Q: The target is a KIND domain-containing protein.

Target sequence: MSSTFVTLAEVLEARGGPLLEEEVWSLLLGTAESLLDASYKNNMYNIISPTSVLLSATGTLAFKNCGLSDEVSTFTPPELLQGRASSTKPAIERMLVYSLGMTLYWSVDFHLPQNQPVQLSDHLNSLLLSMCEDLAQRRITLTSILEACESHHKASILPPTAKVIRQLVEEVFHEPTDQGTLPDSNIPLSGRSQMIREKLH

Starting minibinder: MSFKEILKESKYSPEEKLKLAAEFDSEYKGKEISELFARLFIEKIKEEGIKPEKVVEFLLKLSEDEIKVRLKVAYPALMTEYKRKNN

Modelled complex:
């Protein structure tokens, strides 16, 4: 993995908290558009997970080719775990929808207190749950996902997906001149400002 | 530990306990899968030291589908084991 790509898992670790609603919408759009490419539907064992979603500093995304393993079992479609999965392209697409849905739900649950609901609108929460249906034929289709993302994007005047991706990657790579030289949080806010100015000189 | 046992140990008033028990029974009683998921969620959250009354309030806000998905992402080994046993 090159130094210009980070995983979604690495972004979340660096942030120390969940994805925000608009970040989920943007990632969902970008990933769902990528999955239209038939090349992703040739291997029924390729599981989307937080460690296989790659984000670049230039605002692109890709998927790392990962096989089935215990590490990705949370994101593995139930039909595959049960040995009941079909290897047709429509069946593989339904499997990818499940693993993508579980990946994004994992991301909004990341470091969320267990007694709090996910911080999503009812619409987006319902959409992700529809991707995570145990019965493959009950899952929302990729086409319907894309229609929902496009409708939301038009209604909400969101930044381009590439800009959101660059901002997520930037969270892993902090600027050298950031406020990292600030004292601990015990110091009053006014004292922090004064210390910053002294260090800049 | 069951939902009723967790509720008995909570700091809620007797009136609040009755309301929460009735609401839980209304939502989950007789739903075999929903009761299993709710019990499992309570047991795992209690092992993490979260107060039972907050767990009960939280679970009453969630659908069965939400509880199931939250369990899969938060407690994957436990959900895998339960699915295998109830196969």
């Amino acid at each position: 993995m090159s130094s210009t790509f980070v995983t979604l898992a690495e972004v979340l670790e660096a942030r120390g908290g969940p994805l925000l609603e608009e970040e989920v919408w943007s990632l969902l759009l970008g990933t769902a558009e990528s999955l239209l490419d038939a090349s992703y539907k040739n291997n029924m064992y390729n599981i989307i997970s937080p460690t296989s979603v790659l984000l670049s500093a230039t605002g692109t995304l890709a998927f790392k080719n990962c096989g089935l393993s215990d590490e990705v079992s949370t994101f593995t479609p139930p039909e595959l775990l049960q040995g009941r999965a079909s290897s047709t392209k429509p069946a593989i697409e339904r499997m990818l929808v499940y693993s993508l849905g579980m990946t994004l739900y994992w991301s909004v649950d990341f470091h969320l207190p267990q007694n709090q609901p996910v911080q999503l609108s009812d619409h987006l929460n319902s959409l992700l749950l529809s991707m995570c249906e145990d019965l493959a034929q009950r899952r929302i289709t990729l086409t319907s996902i894309l229609e929902a993302c496009e409708s939301h994007h038009k209604a909400s005047i969101l930044p381009p997906t590439a800009k959101v991706i660059r901002q997520l990657v930037e969270e892993v790579f902090h600027e050298p001149t950031d406020q990292g030289t600030l004292p601990d949080s015990n110091i009053p806010l006014s004292g922090r400002s004064q210390m910053i100015r002294e260090k800049l000189h | 530990m069951s939902f009723k046992e967790i509720l008995k140990e909570s700091k809620y008033s007797p009136e609040e306990k009755l309301k929460l028990a009735a609401e839980f029974d209304s939502e989950y009683k007789g739903k075999e899968i929903s009761e299993l998921f709710a019990r499992l969620f309570i047991e795992k959250i209690k092992e993490e030291g979260i107060k039972p009354e907050k767990v009960v309030e939280f679970l009453l806000k969630l659908s069965e589908d939400e509880i199931k998905v939250r369990l899969k992402v938060a407690y994957p080994a436990l959900m895998t084991e339960y699915k295998r046993k109830n196969n």

A: All structures and effects on binding here are computed predictions, not measurements.

Q: Is the binder predicted to bind more strongly with serine in place of Phe58 and tyrosine in place of Glu66?

A: No, it appears to bind more weakly. In the parent, Phe58 on helix 4 rests against target Asn115, Gln116 and Pro117, while Glu66 on helix 5 hydrogen-bonds to target Asn125 and touches Leu129. The mutant cannot be placed reliably, and neither mutation can be singled out.

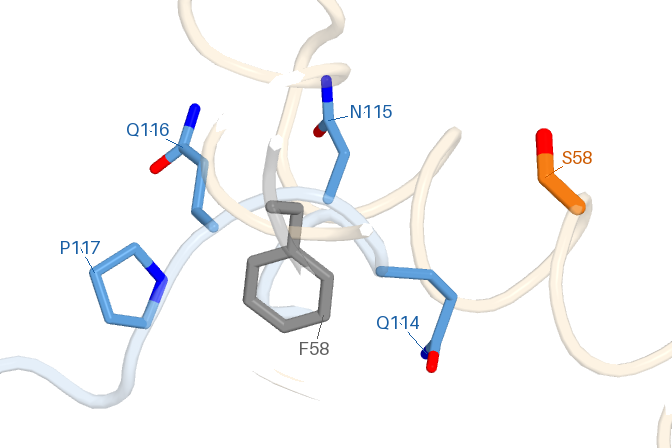
Serine in place of Phe58, overlaid on the parent's pose near target Gln114 to Pro117, with the old side chain gray, the new orange and target residues blue. Throughout, dashed lines are the polar contacts of just the one model drawn; some don't hold up in repeat predictions, and the text doesn't count them.

Q: Does threonine in place of Ile45, with serine in place of Phe58, enhance binding?

A: No, predicted binding is essentially unaltered, so the parent stays. Position 45 on helix 3 loses target Gln114, Ser58 reaches only target Asn115, and the binder shifts. Neither large hydrophobic side chain seems indispensable.

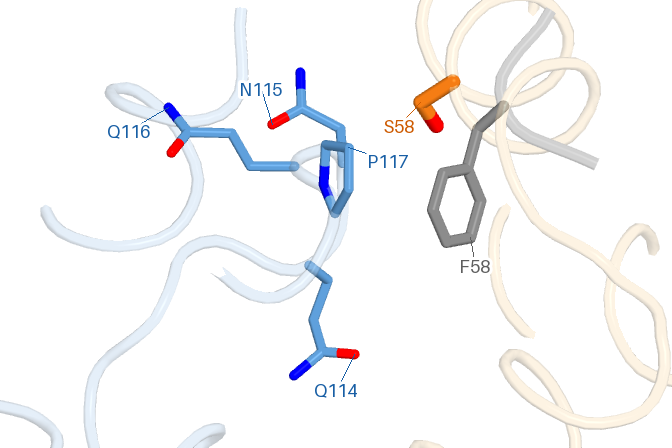
Serine in place of Phe58, near target Gln114 to Pro117.

Q: Does the mutant with serine in place of Glu48 and tyrosine in place of Arg70 bind less well than the parent?

A: Yes, less well in the prediction, with no dependable pose. Glu48 on helix 3 only grazes target Gln114, but Arg70 on helix 5 lies against target Tyr105, pairs with Asp109 and hydrogen-bonds to the Gln116 backbone. Losing its positive charge is the likelier cause.

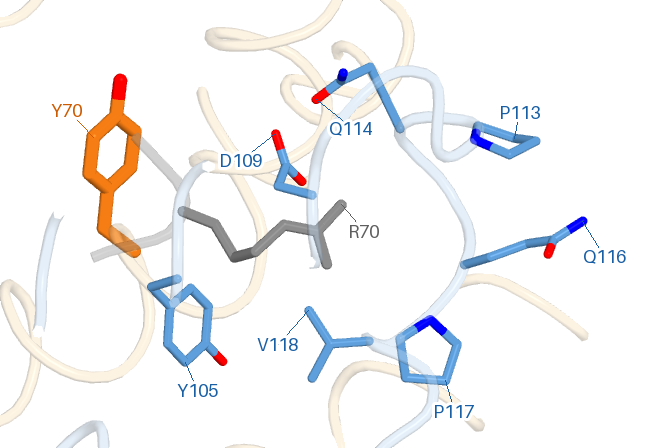
Tyrosine in place of Arg70, overlaid on the parent's pose near target Tyr105, Asp109 and Gln116.

Q: Is stronger binding predicted with glutamine in place of Glu66 and tyrosine in place of Val69?

A: No, it appears weaker. Val69 on helix 5 nestles among target Met102, Tyr105 and Leu129. Tyrosine may be too bulky for that hydrophobic patch, though the mutant's placement is uncertain and position 66 also loses its charge.

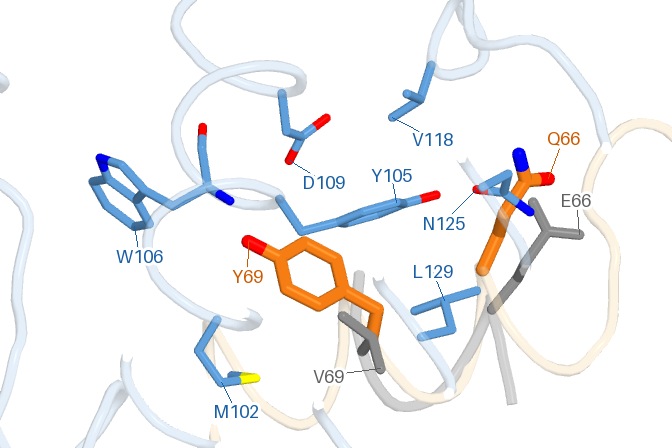
Tyrosine in place of Val69 and glutamine in place of Glu66, near target Met102, Tyr105 and Asn125.

Q: Does methionine in place of Glu66, with arginine in place of Lys72, enhance binding?

A: No, it reduces predicted binding and leaves the pose unresolved. Lys72 on helix 5 hydrogen-bonds to target Tyr98, touches Met102 and pairs with Asp134. Arginine keeps the charge but may fit differently, and methionine is a poor hydrogen-bond partner for target Asn125.

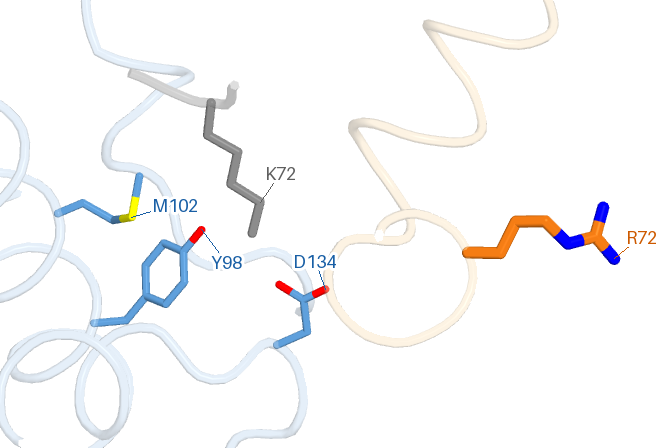
Arginine in place of Lys72, overlaid on the parent's pose near target Tyr98, Met102 and Asp134.

Q: Does the mutant with tyrosine in place of Phe58 and leucine in place of Glu66 bind less well?

A: Yes, it is expected to. Tyrosine retains an aromatic ring, whereas leucine cannot hydrogen-bond to target Asn125. That points tentatively to position 66, without a reliable pose to confirm it.

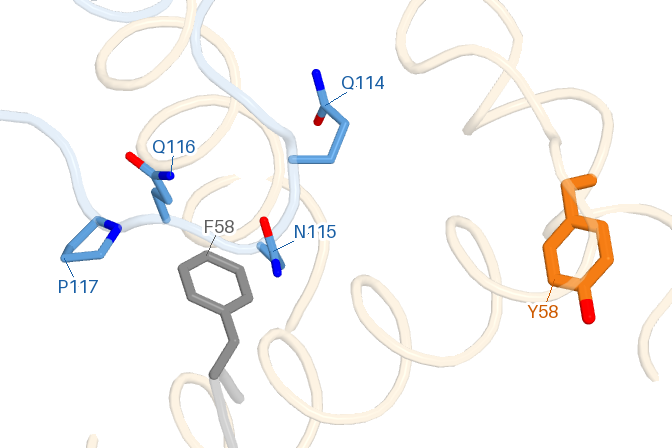
Tyrosine in place of Phe58, overlaid on the parent's pose near target Gln114 to Pro117.

Q: Is stronger binding predicted with arginine in place of Phe58 and serine in place of Lys72?

A: No, it appears weaker, with no clear placement. Serine is probably too short to reach target Tyr98 and Asp134, while arginine puts a charge where a ring lay against the target's loop.

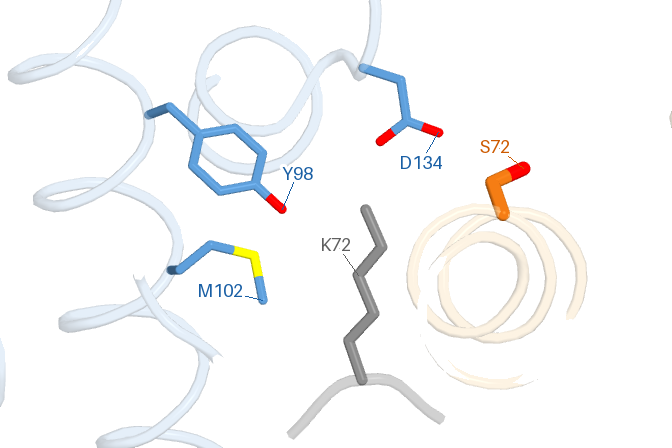
Serine in place of Lys72, overlaid on the parent's pose near target Tyr98, Met102 and Asp134.

Q: Does isoleucine in place of Ala21, with aspartate in place of Val73, enhance binding?

A: No, modelled binding falls and the pose is uncertain. Ala21 on helix 2 makes no lasting contact, but Val73 on helix 5 sits against target Trp106 and Asp109. Aspartate there plausibly trades hydrophobic packing for charge repulsion.

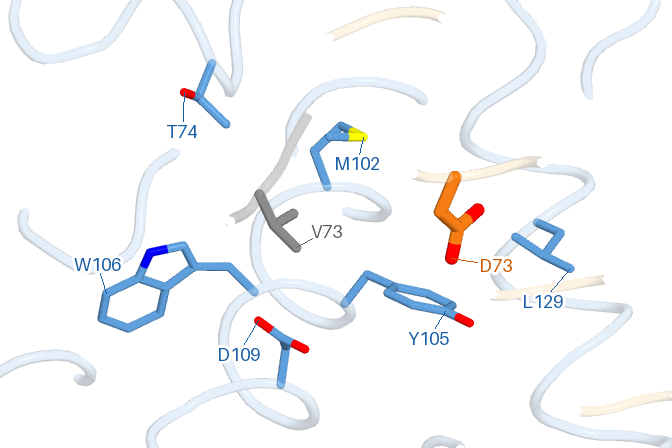
Aspartate in place of Val73, overlaid on the parent's pose near target Trp106 and Asp109.

Q: Does the mutant with aspartate in place of Glu48 and serine in place of Asp65 bind less well?

A: No, it is predicted to bind better, and becomes the parent. Asp65 on helix 5 lies near the similarly negative target Glu133; neutral serine just brushes target Leu129. Position 48 loses its faint touch on target Gln114. Relief of repulsion seems likely, although the mutations are not separated.

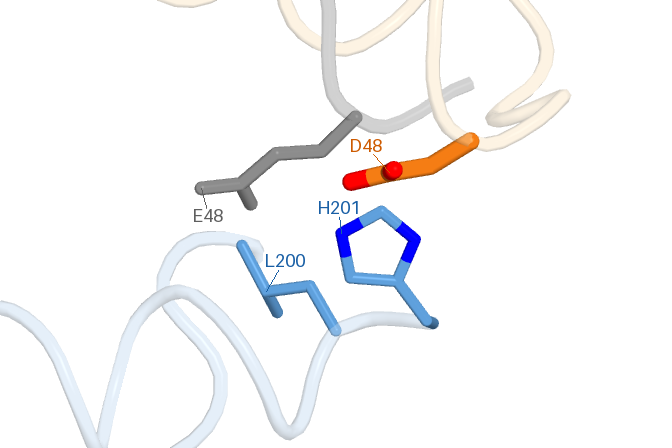
Aspartate in place of Glu48, with the old binder overlaid on the new pose and target Leu200 and His201 drawn.

Q: Is stronger binding predicted with isoleucine in place of Ser65 and tryptophan in place of Glu66?

A: No, it appears far weaker. In this parent, Glu66 hydrogen-bonds to both target Tyr105 and Asn125. Two bulkier hydrophobic residues may break those bonds and crowd target Leu129, but no trustworthy pose emerges.

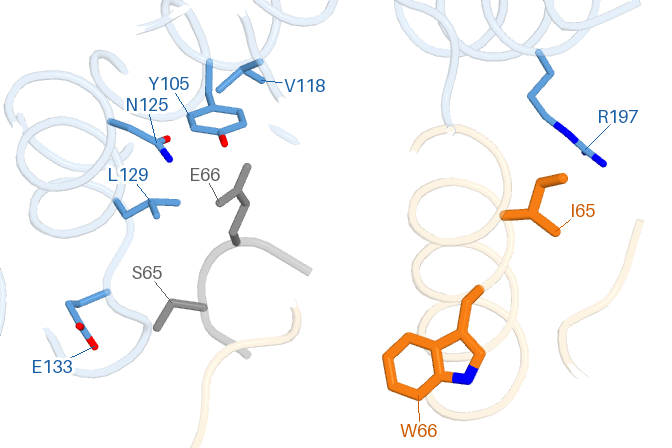
Tryptophan in place of Glu66 and isoleucine in place of Ser65, overlaid on the parent's pose near target Tyr105, Asn125 and Leu129.

Q: Does proline in place of Glu66, with phenylalanine in place of Val69, enhance binding?

A: No, it greatly reduces predicted binding, leaving the placement doubtful. Proline removes the glutamate's hydrogen bonds and may distort helix 5, while phenylalanine may overfill the valine's site, as suspected for tyrosine.

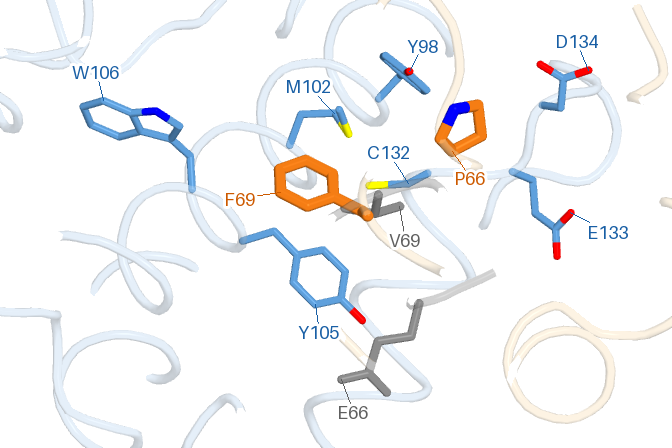
Phenylalanine in place of Val69 and proline in place of Glu66, near target Met102, Tyr105 and Cys132.

Q: Does the mutant with isoleucine in place of Glu66 and methionine in place of Lys72 bind less well?

A: Yes, far less well by prediction, with no settled pose. These nonpolar side chains presumably forfeit the hydrogen bonds to target Tyr98, Tyr105 and Asn125 and the salt bridge to Asp134.

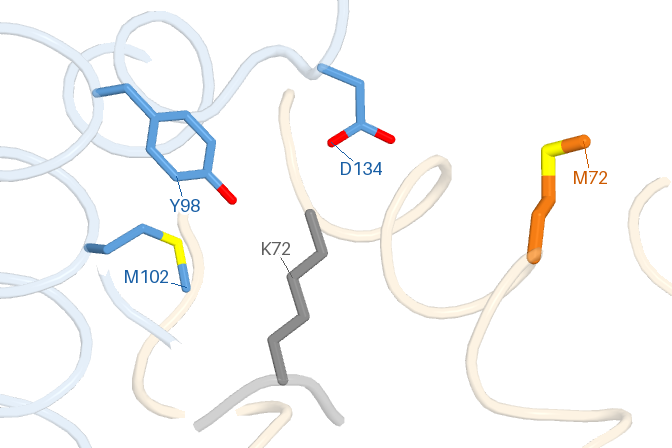
Methionine in place of Lys72, overlaid on the parent's pose near target Tyr98, Met102 and Asp134.

Q: Is stronger binding predicted with isoleucine in place of Ser26 and tyrosine in place of Lys68?

A: Yes, it appears stronger, and both mutations carry forward. Position 68 on helix 5 exchanges a salt bridge with target Asp134 for a hydrogen bond, and binder Ile45 gains contact with target Gln114. Position 26 on helix 2 has no consistent contact before or after. These contacts do not clearly explain the gain.

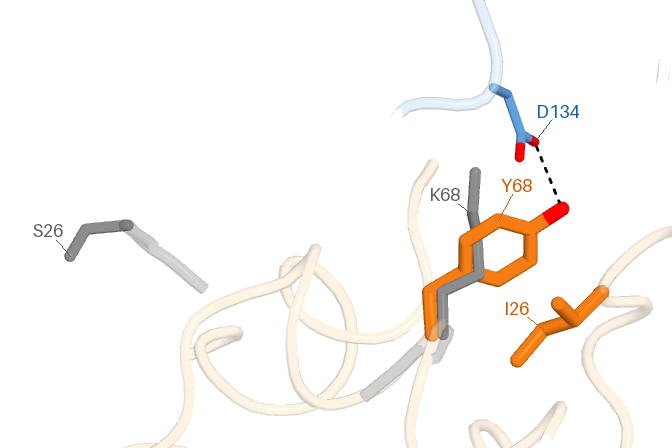
Tyrosine in place of Lys68 and isoleucine in place of Ser26, with target Asp134 drawn.

Q: Does leucine in place of Lys29, with lysine in place of Ile33, enhance binding?

A: Yes, it greatly enhances predicted binding, making this the parent. Neither position held a steady contact before. Now Lys33 on helix 3 forms a salt bridge with target Asp70, and Leu29 on helix 2 skims target Ser73 and Leu81. Binder Tyr28 also meets target Leu81 and Gln82, and binder Val55 meets target Gln114. This broader footprint seems to outweigh some lost packing at target Gln114, Asn115 and Val118.

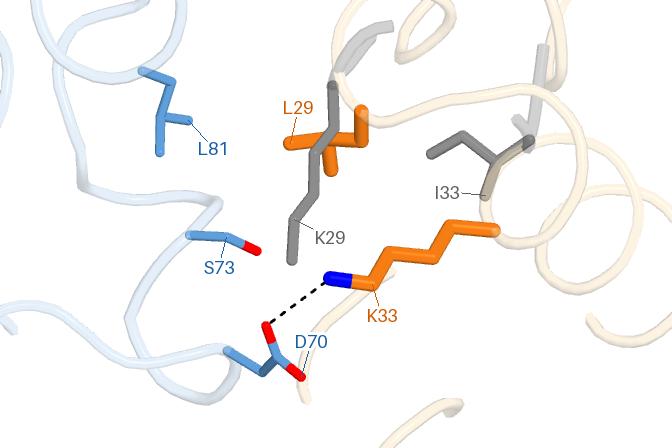
Leucine in place of Lys29 and lysine in place of Ile33, near target Asp70, Ser73 and Leu81.

Q: Does the mutant with arginine in place of Lys33 and leucine in place of Glu66 bind less well?

A: Yes, computed binding is far weaker and the pose unreliable. Arginine could still pair with target Asp70, so suspicion falls on leucine, which cannot hydrogen-bond to target Tyr105 and Asn125.

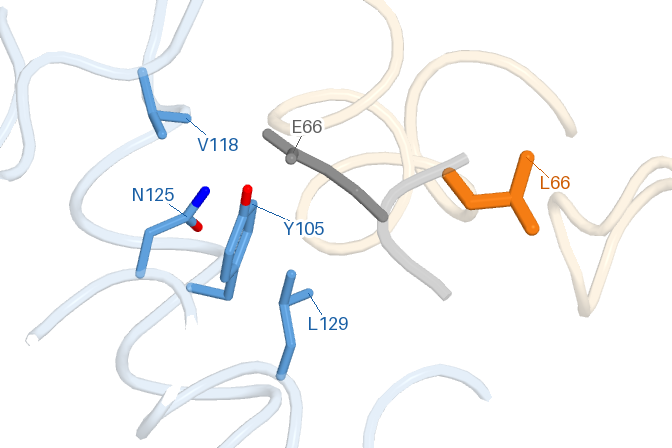
Leucine in place of Glu66, overlaid on the parent's pose near target Tyr105, Asn125 and Leu129.

Q: Is stronger binding predicted with threonine in place of Arg70 and leucine in place of Val73?

A: No, it appears much weaker. Threonine loses arginine's salt bridge to target Asp109 and its hydrogen bonds to the Pro113 and Gln116 backbone. Binder Glu66 also loses its bond to target Tyr105. Leu73 adds contact with target Met102, apparently too little to compensate.

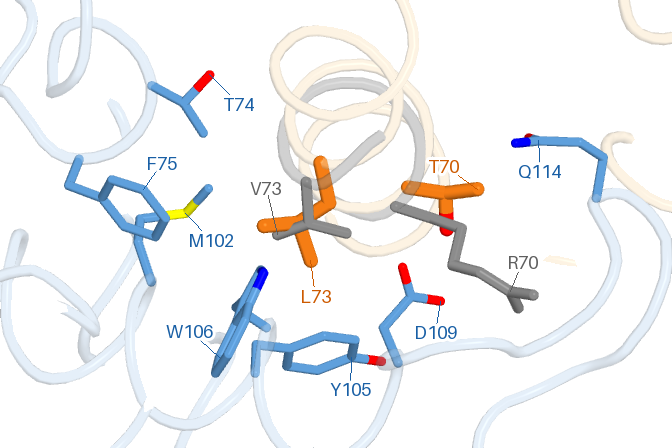
Leucine in place of Val73 and threonine in place of Arg70, near target Met102, Trp106 and Asp109.

Q: Does asparagine in place of Phe41, with arginine in place of Tyr68, enhance binding?

A: No, modelled binding is about the same, so the parent stays. Position 41 on helix 3 swaps packing against target Gln114 for a hydrogen bond, and binder Val55 loses that residue. Arg68 replaces a hydrogen bond to target Asp134 with a salt bridge, which binder Lys72 also forms. The exchanges seem to balance.

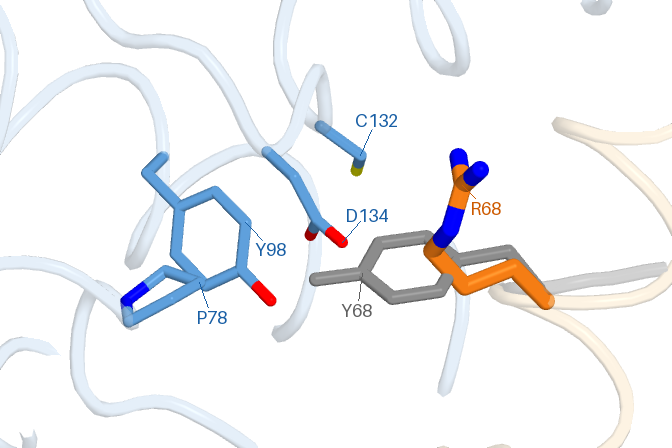
Arginine in place of Tyr68, near target Tyr98, Cys132 and Asp134.

Q: Does the mutant with tryptophan in place of Phe58 and lysine in place of Arg70 bind less well?

A: Yes, far less well in the prediction. Trp58 keeps the same loop partners. Lys70 still pairs with target Asp109 but loses the backbone bonds to Pro113 and Gln116, and binder Glu66 again loses its bond to target Tyr105. Charge alone seems insufficient at position 70, though tryptophan's bulk may contribute.

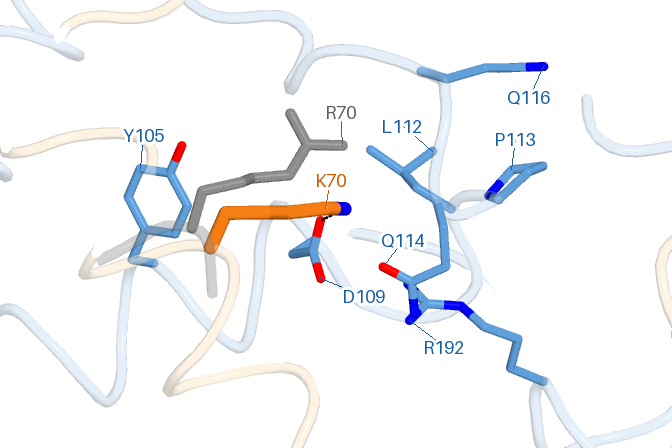
Lysine in place of Arg70, near target Asp109, Pro113 and Gln116.

Q: Which design is best overall?

A: The one carrying Ile26, Leu29, Lys33, Asp48, Ser65 and Tyr68, which is predicted to bind far better than the starting binder.

Its sequence: MSFKEILKESKYSPEEKLKLAAEFDIEYLGKEKSELFARLFIEKIKEDGIKPEKVVEFLLKLSESEIYVRLKVAYPALMTEYKRKNN

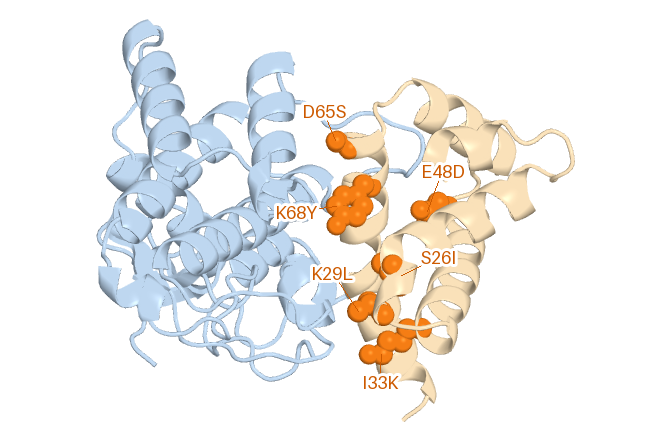
The whole final complex, with the target pale blue, the binder pale orange and side chains that differ from the start as orange spheres.

Q: What does this target want from a binder?

A: The predictions favor an interface centred on binder helix 5, though paired mutations make each residue's role an inference. They favor glutamate at 66 to hydrogen-bond with target Tyr105 and Asn125, and arginine at 70 to hold both target Asp109 and the nearby loop backbone. Compact valines at 69 and 73 suit the hydrophobic surface around target Met102, Tyr105 and Trp106, with lysine at binder position 72 alongside. Position 65 does well small and neutral, and either tyrosine or arginine at 68 can engage target Asp134.

Beyond that helix, they favor extending the interface, with binder Lys33 pairing with target Asp70 and binder Tyr28 resting on target Leu81 and Gln82. Binder positions 41, 45 and 58, against the target's Gln114 to Pro117 loop, seem more tolerant. They argue against replacing binder Glu66, Arg70 or Lys72, putting an aromatic ring at 69, or placing negative charge at 65 or 73, beside the target's own acidic residues.